A histidine on the face of a helix marks this site on an HPt domain-containing protein from Endozoicomonas. Such domains typically relay phosphoryl groups through a histidine in bacterial signalling. All structures and binding effects described here were computed, not measured.

Target: MLDLTNLQQITDGNRAMLNSLLSEFVRTTDSDLKDLANAVSSQQKDLITRLSHRIKGAASIVGASELAELTGELETKGKQAHPDDSSELLNKIIDCYNDVSKEIDLYK

Starting minibinder: SGNPLIRVKTPEERDRLAQRMADFLARSRESLKARGESTSFVEHLQERHERQTREAKAAAKARQ

Predicted starting complex, target first:
Amino acid sequence: MLDLTNLQQITDGNRAMLNSLLSEFVRTTDSDLKDLANAVSSQQKDLITRLSHRIKGAASIVGASELAELTGELETKGKQAHPDDSSELLNKIIDCYNDVSKEIDLYK
Amino acid sequence: SGNPLIRVKTPEERDRLAQRMADFLARSRESLKARGESTSFVEHLQERHERQTREAKAAAKARQ
């Protein structure tokens, strides 16, 4: 679920400016999620933690609170000494991001 | 914009909006930092916004 209220007020109805910000979010998060999937598959826990943290911060800015929550959960798993398999949580993150990306496309 | 519900922005209004975006990004960066969250996306947006502002100024000057 995407809440654009703050960004819409900041841009004062300048839709081109808002769309530019959202396009940058999608571009960078597409890349970060590909890297995150590789890190999960390779069990590189430091990289899982850093990428999850980065996606969480970006999600917070655009108002994607569920994505921020799920990536926060994966960040916490990456910090554990013996993390469980993260594939299920990664799949939830990907599904959530796909929904957010669709909402952005419909808005644009 | 040519939409009758949207006012045409003056140069002063565009400058004010650009400053509001810069202020928002700076406040967001500080808020994320205070919460221990990543600032890398907002820093990317700050750099992009600053570059676009410089390019717009240079283009406007070149046309005078």

Each trial mutated the template, meaning the best binder so far, and was compared with it.

Trial 1 combined F24L and S38F. The binder's Phe24 had packed on target Leu7 and Ile10, while its Ser38 lay against target His53 and made a backbone hydrogen bond to it. The pair was predicted to be harmful. No reliable pose emerged, but a smaller side chain at 24 or crowding at 38 could be responsible.

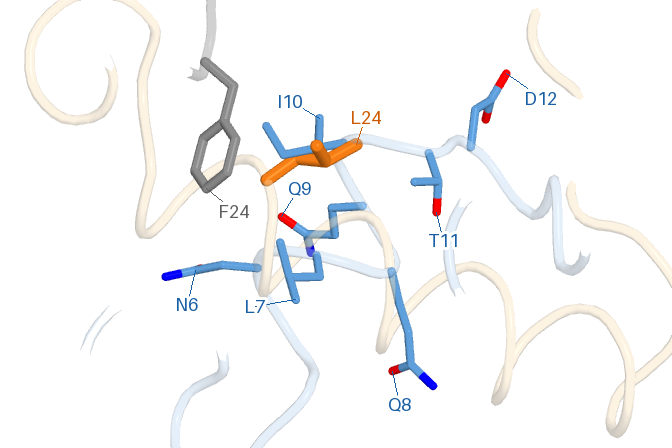
F24L near target Leu7 and Ile10, with the old side chain gray, the new one orange and target residues blue. In every panel, a dashed line is a polar contact in that particular model; the discussion ignores those that don't recur across predictions.

In trial 2, L17S and M21R replaced a leucine touching target Asp12 and a methionine resting on target Ile10, Met17 and Leu21. Binding was predicted to diminish, and the binder could not be placed with confidence. A charge probably suits that greasy patch poorly.

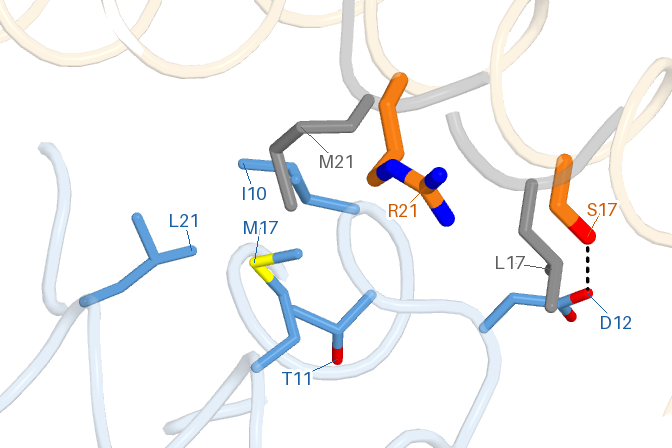
M21R and L17S beside target Ile10, Asp12, Met17 and Leu21.

Trial 3 made M21L, G36R and S38T, altering the same methionine and two loop residues beside target His53, which Gly36 only grazed. It scored below the template. With the pose uncertain, no single mutation could be blamed.

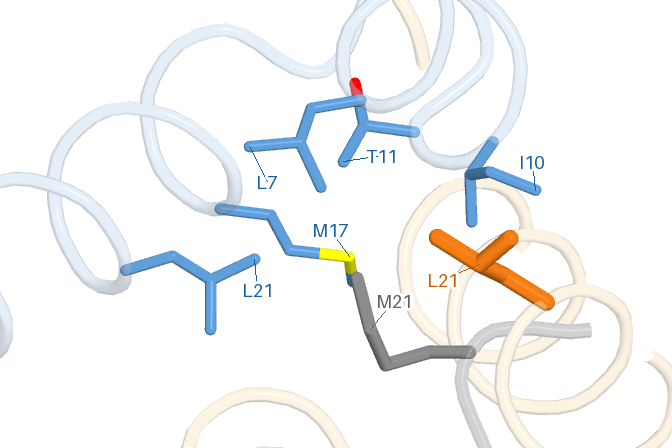
M21L facing target Ile10, Met17 and Leu21.

Trial 4 brought L17G, R20E and L32E. In the binder, Leu17 had touched target Asp12, Arg20 had hydrogen-bonded to the backbone of target Gln9 and Ile10, and Leu32 had covered target Ile61. The set was predicted to be damaging and gave no dependable pose. Glutamate can replace neither arginine's hydrogen-bond donors nor leucine's nonpolar surface, which may explain the loss.

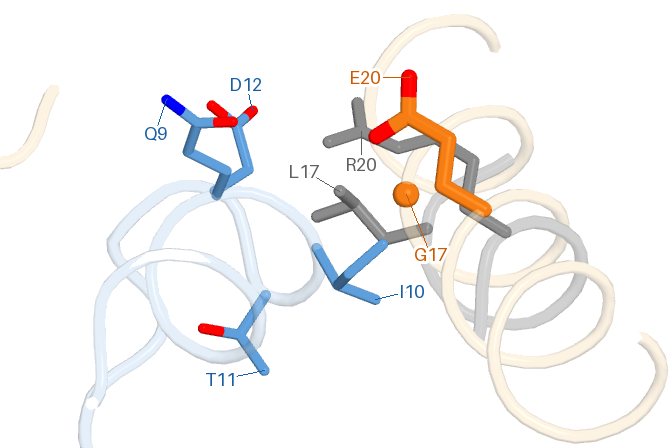
R20E and L17G near target Gln9, Ile10 and Asp12.

Trial 5 joined M21L with L45M and R48E. Binder Met21 and Leu45 both touched target Leu21, while Arg48 hydrogen-bonded to target Ser20 and formed a salt bridge with target Glu24. The variant was predicted to bind worse. Its placement was unresolved, though repulsion between glutamates is a plausible cause.

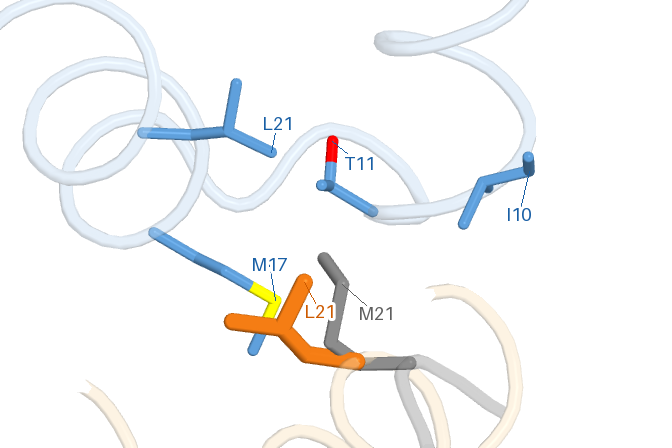
M21L among target Ile10, Thr11, Met17 and Leu21.

For trial 6, the mutations were K9N, E37H and H44R. Binder Lys9 had brushed target Asp12, Glu37 had skimmed target His53, Lys56 and Ser60, and His44 had hydrogen-bonded to target Glu24 and Arg27. The changes were predicted to be harmful, leaving no trustworthy pose. The new arginine may have been repelled by target Arg27.

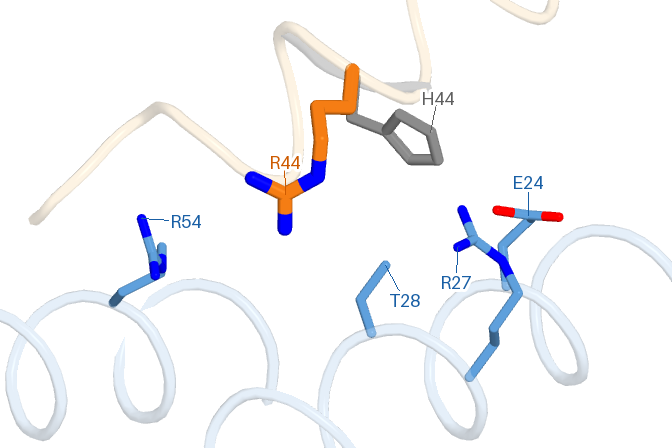
H44R near target Glu24, Arg27 and Arg54.

Trial 7 used L32F, E37I and R48E, changing the binder's cover for target Ile61, its glutamate near target Lys56 and its salt bridge to target Glu24. It scored below the template, without a clear pose. Charge reversal at 48 was again a suspect.

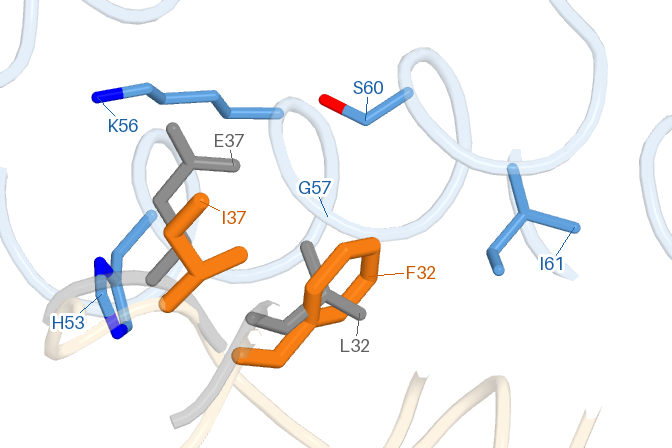
L32F and E37I near target His53, Lys56 and Ile61.

L17H, F24Y and G36V made up trial 8. The original residues had met target Asp12, the Leu7 and Ile10 pair, and the edge of His53, respectively. Predicted binding diminished. No firm pose was available, but valine may have strained a loop shaped around glycine.

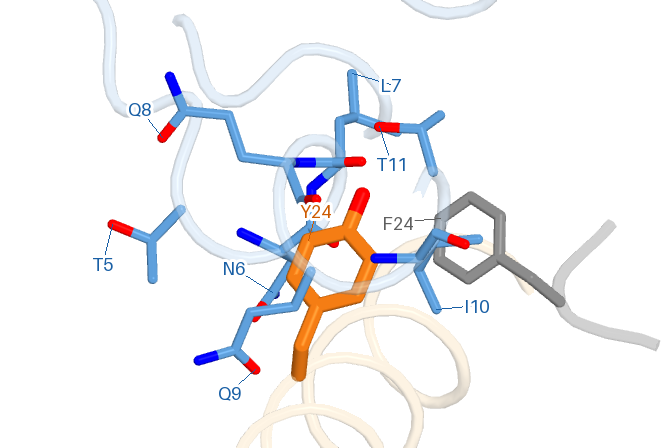
F24Y beside target Leu7, Gln9 and Ile10.

Trial 9 applied F24E, G36Y and L45A to residues that had touched target Leu7 and Ile10, His53, and Leu21, respectively. This was predicted to be damaging, and the docking was uncertain. Stripping nonpolar surface from both binder helices probably contributed.

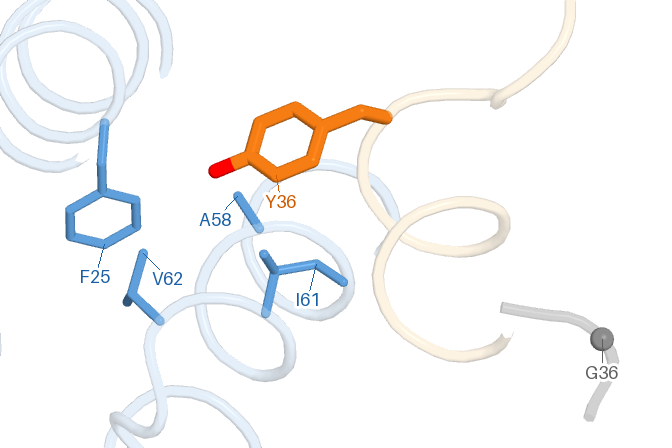
G36Y with target Phe25, Ala58, Ile61 and Val62.

In trial 10, G36A and E37G altered light loop contacts around target His53, while F41L replaced a ring seated among target Glu24, Phe25, Ala58 and Ile61. The design was predicted to bind worse and lacked a convincing pose. Leucine may have underfilled the ring's space.

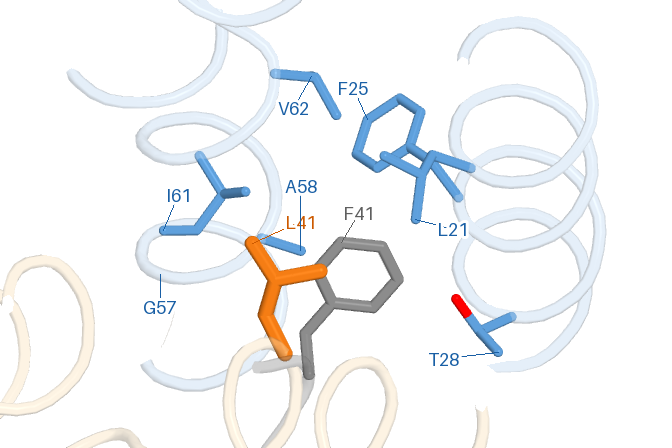
F41L amid target Phe25, Ala58 and Ile61.

Trial 11 introduced F24Y, E37W and H44F, at positions facing target Leu7 and Ile10, skimming target Lys56, and hydrogen-bonding to target Glu24 and Arg27, respectively. It scored below the starting design, still the template. The pose was doubtful, but a phenyl ring cannot keep histidine's hydrogen bonds.

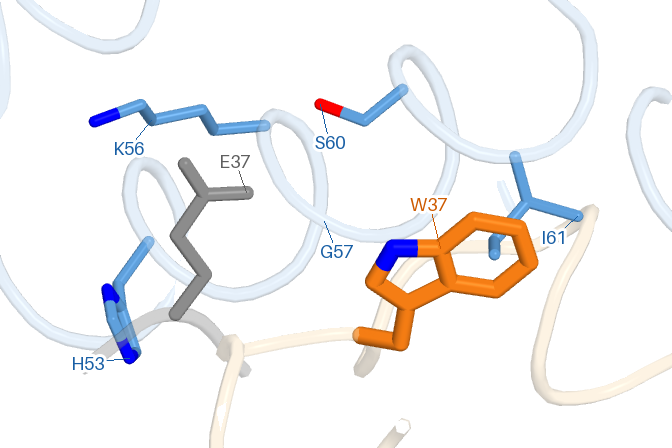
E37W near target His53, Lys56 and Ser60.

Trial 12 made V8L, A26T and H49N, where none of the old residues touched the target steadily. The trio was predicted to boost binding greatly and became the template. Of the new residues, only Leu8 reached the target, grazing Asn14. Elsewhere, binder Pro4 settled onto target Ala16, Met17 and Ser20, while binder Met21 left target Ile10. The gain may have come indirectly, through repositioning of the binder's N-terminal loop.

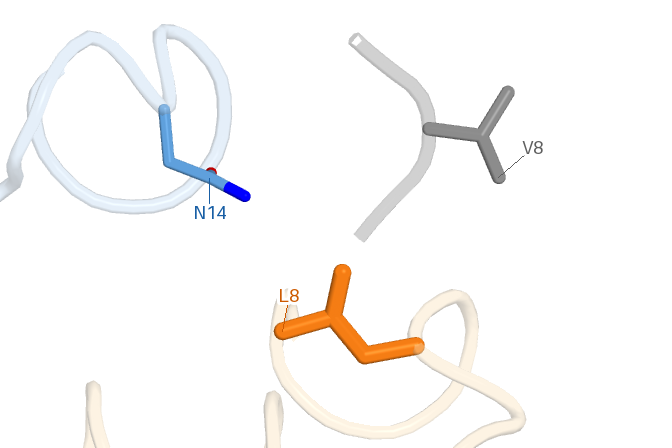
V8L next to target Asn14.

Trial 13 combined R16N, E37S and V42E. In this template, binder Arg16 and Glu37 formed salt bridges with target Asp12 and Lys56, respectively, and Val42 packed on target Ile61. The result was predicted to be very harmful, with no credible pose. Removing charge pairs while putting an acid against isoleucine was probably costly.

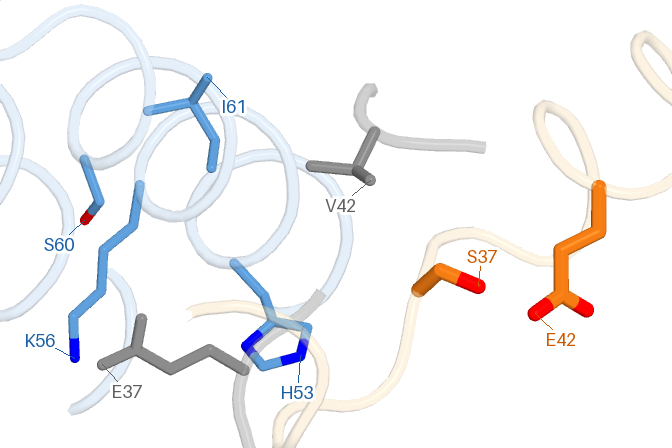
E37S and V42E near target Lys56 and Ile61.

Trial 14 brought P4N, L17R and G36N. Binder Pro4 had rested on target Ala16, Met17 and Ser20, Leu17 on target Asn14 and Met17, and Gly36 had made a backbone hydrogen bond to target His53. The variant scored far below the template and could not be reliably placed. Polar replacements may have disrupted packing around target Met17.

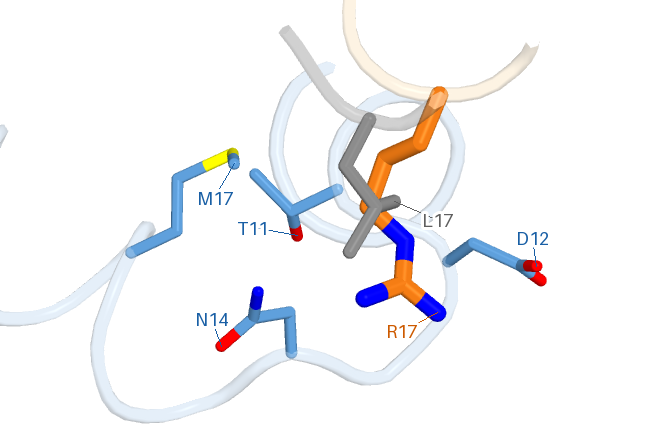
L17R near target Asp12, Asn14 and Met17.

In trial 15, L17M and L45F replaced leucines lying on target Asn14 and Met17, and on target Leu21 and Glu24, respectively. Binding was predicted to diminish sharply. Binder Met17 kept the old contacts and Phe45 also reached target Ser20. New interactions included a salt bridge from binder Arg20 to target Asp12, but binder Pro4 lost its packing. The bulkier ring may have displaced that loop.

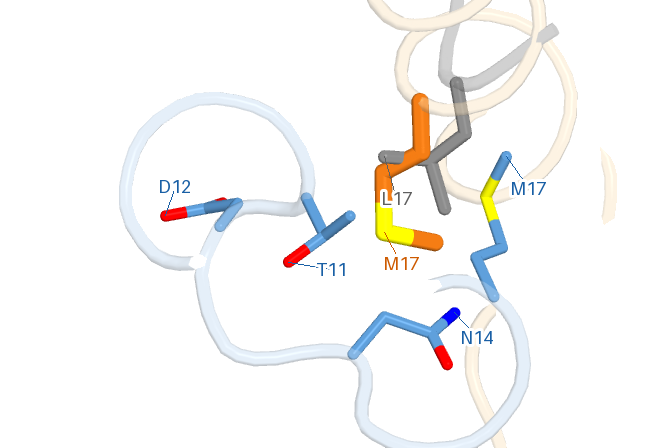
L17M against target Asn14 and Met17.

Trial 16 made P4N, G36L and S38Q, changing the proline on target Ala16, Met17 and Ser20 and the loop residues whose backbones bonded to target His53. It was predicted to be severely damaging. No pose was secure, perhaps because both binder loops were disturbed.

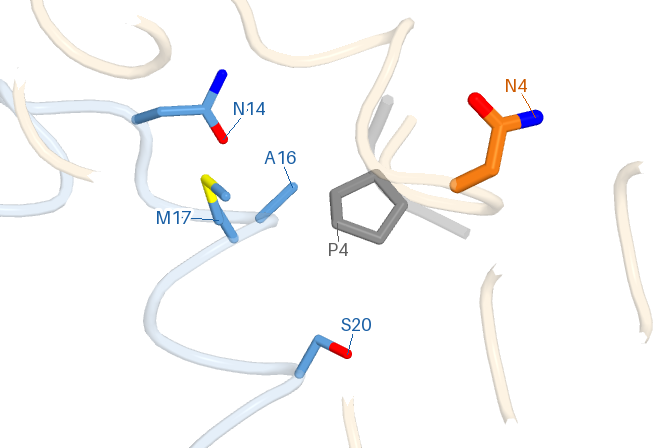
P4N near target Ala16, Met17 and Ser20.

Trial 17 paired P11A with M21L. Binder Pro11 had no steady target contact, while Met21 lay on target Met17 and Leu21. The pair was predicted to be highly advantageous and was carried forward. Ala11 made no steady contact either, the new leucine kept only target Leu21, and binder Phe24 lost a contact with target Ile61. These contacts do not explain the gain. M21L had also appeared in trials 3 and 5, so its partners or the template evidently mattered.

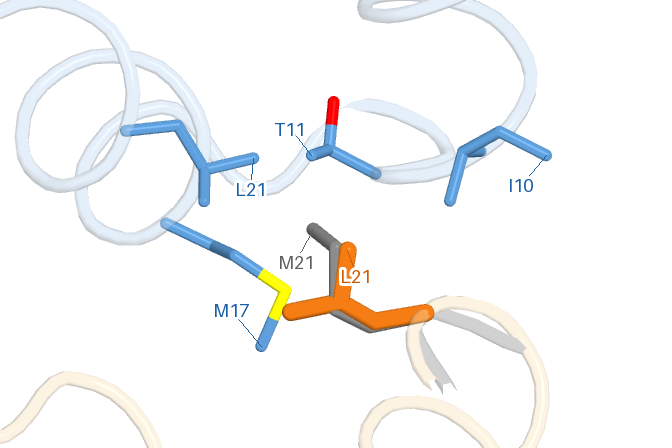
M21L near target Ile10, Met17 and Leu21.

Trial 18 combined I6A, R7E and F24W. Binder Ile6 had no steady contact, Arg7 grazed target Ala16, and Phe24 packed on target Leu7 and Ile10. The variant was predicted to bind better, and all three mutations were kept. Positions 6 and 7 remained peripheral, while Trp24 held the old contacts and reached target Ile61. Binder Leu17 also gained target Thr11, and binder Leu21 gained target Met17. The broad indole may bridge nonpolar patches that the smaller or more polar replacements could not, although F24W was never tested alone.

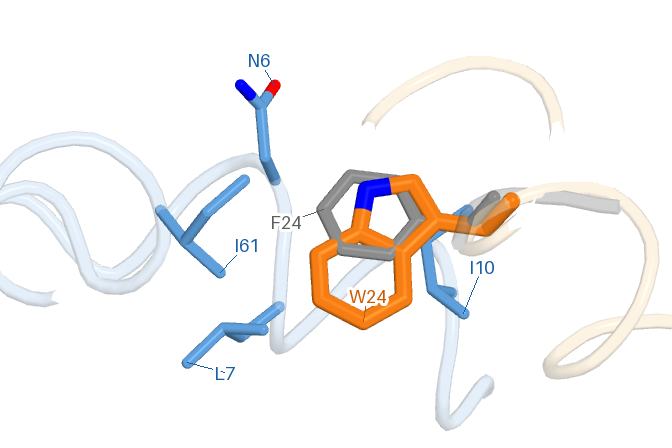
F24W with target Leu7, Ile10 and Ile61.

That design was the best overall and was predicted to bind far better than the start. It carried I6A, R7E, V8L, P11A, M21L, F24W, A26T and H49N.

Final minibinder: SGNPLAELKTAEERDRLAQRLADWLTRSRESLKARGESTSFVEHLQERNERQTREAKAAAKARQ

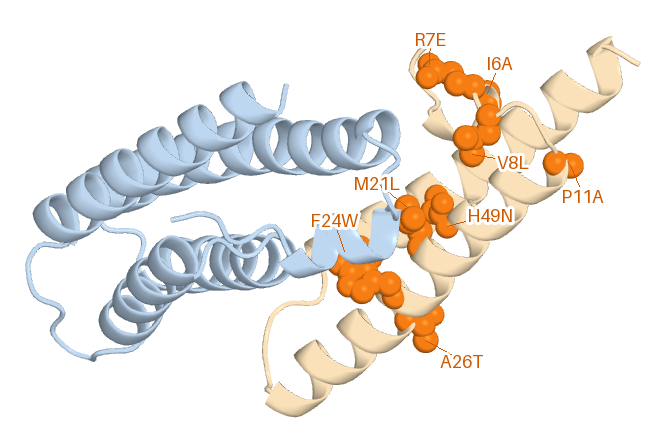
The final complex, with the target pale blue, the binder pale orange and side chains differing from the start as orange spheres.

The predictions favor a nonpolar centre on the binder: a large aromatic at 24 across target Leu7, Ile10 and Ile61, phenylalanine at 41 against target Phe25 and Ala58, and aliphatic residues at 17, 21, 32, 42 and 45 over target Met17, Leu21 and Ile61. Binder Pro4 extends this cover to target Ala16 and Ser20.

Around the rim, they favor binder Arg16 for target Asp12, Arg20 for the backbone of target Gln9 and Ile10, His44 and Arg48 for target Glu24, and small residues at 36 and 38 beside target His53. They disfavor charges in the nonpolar centre, acids at 20 or 48, and bulk at 36, 38 or 45. Because mutations always came in groups, these preferences remain inferences.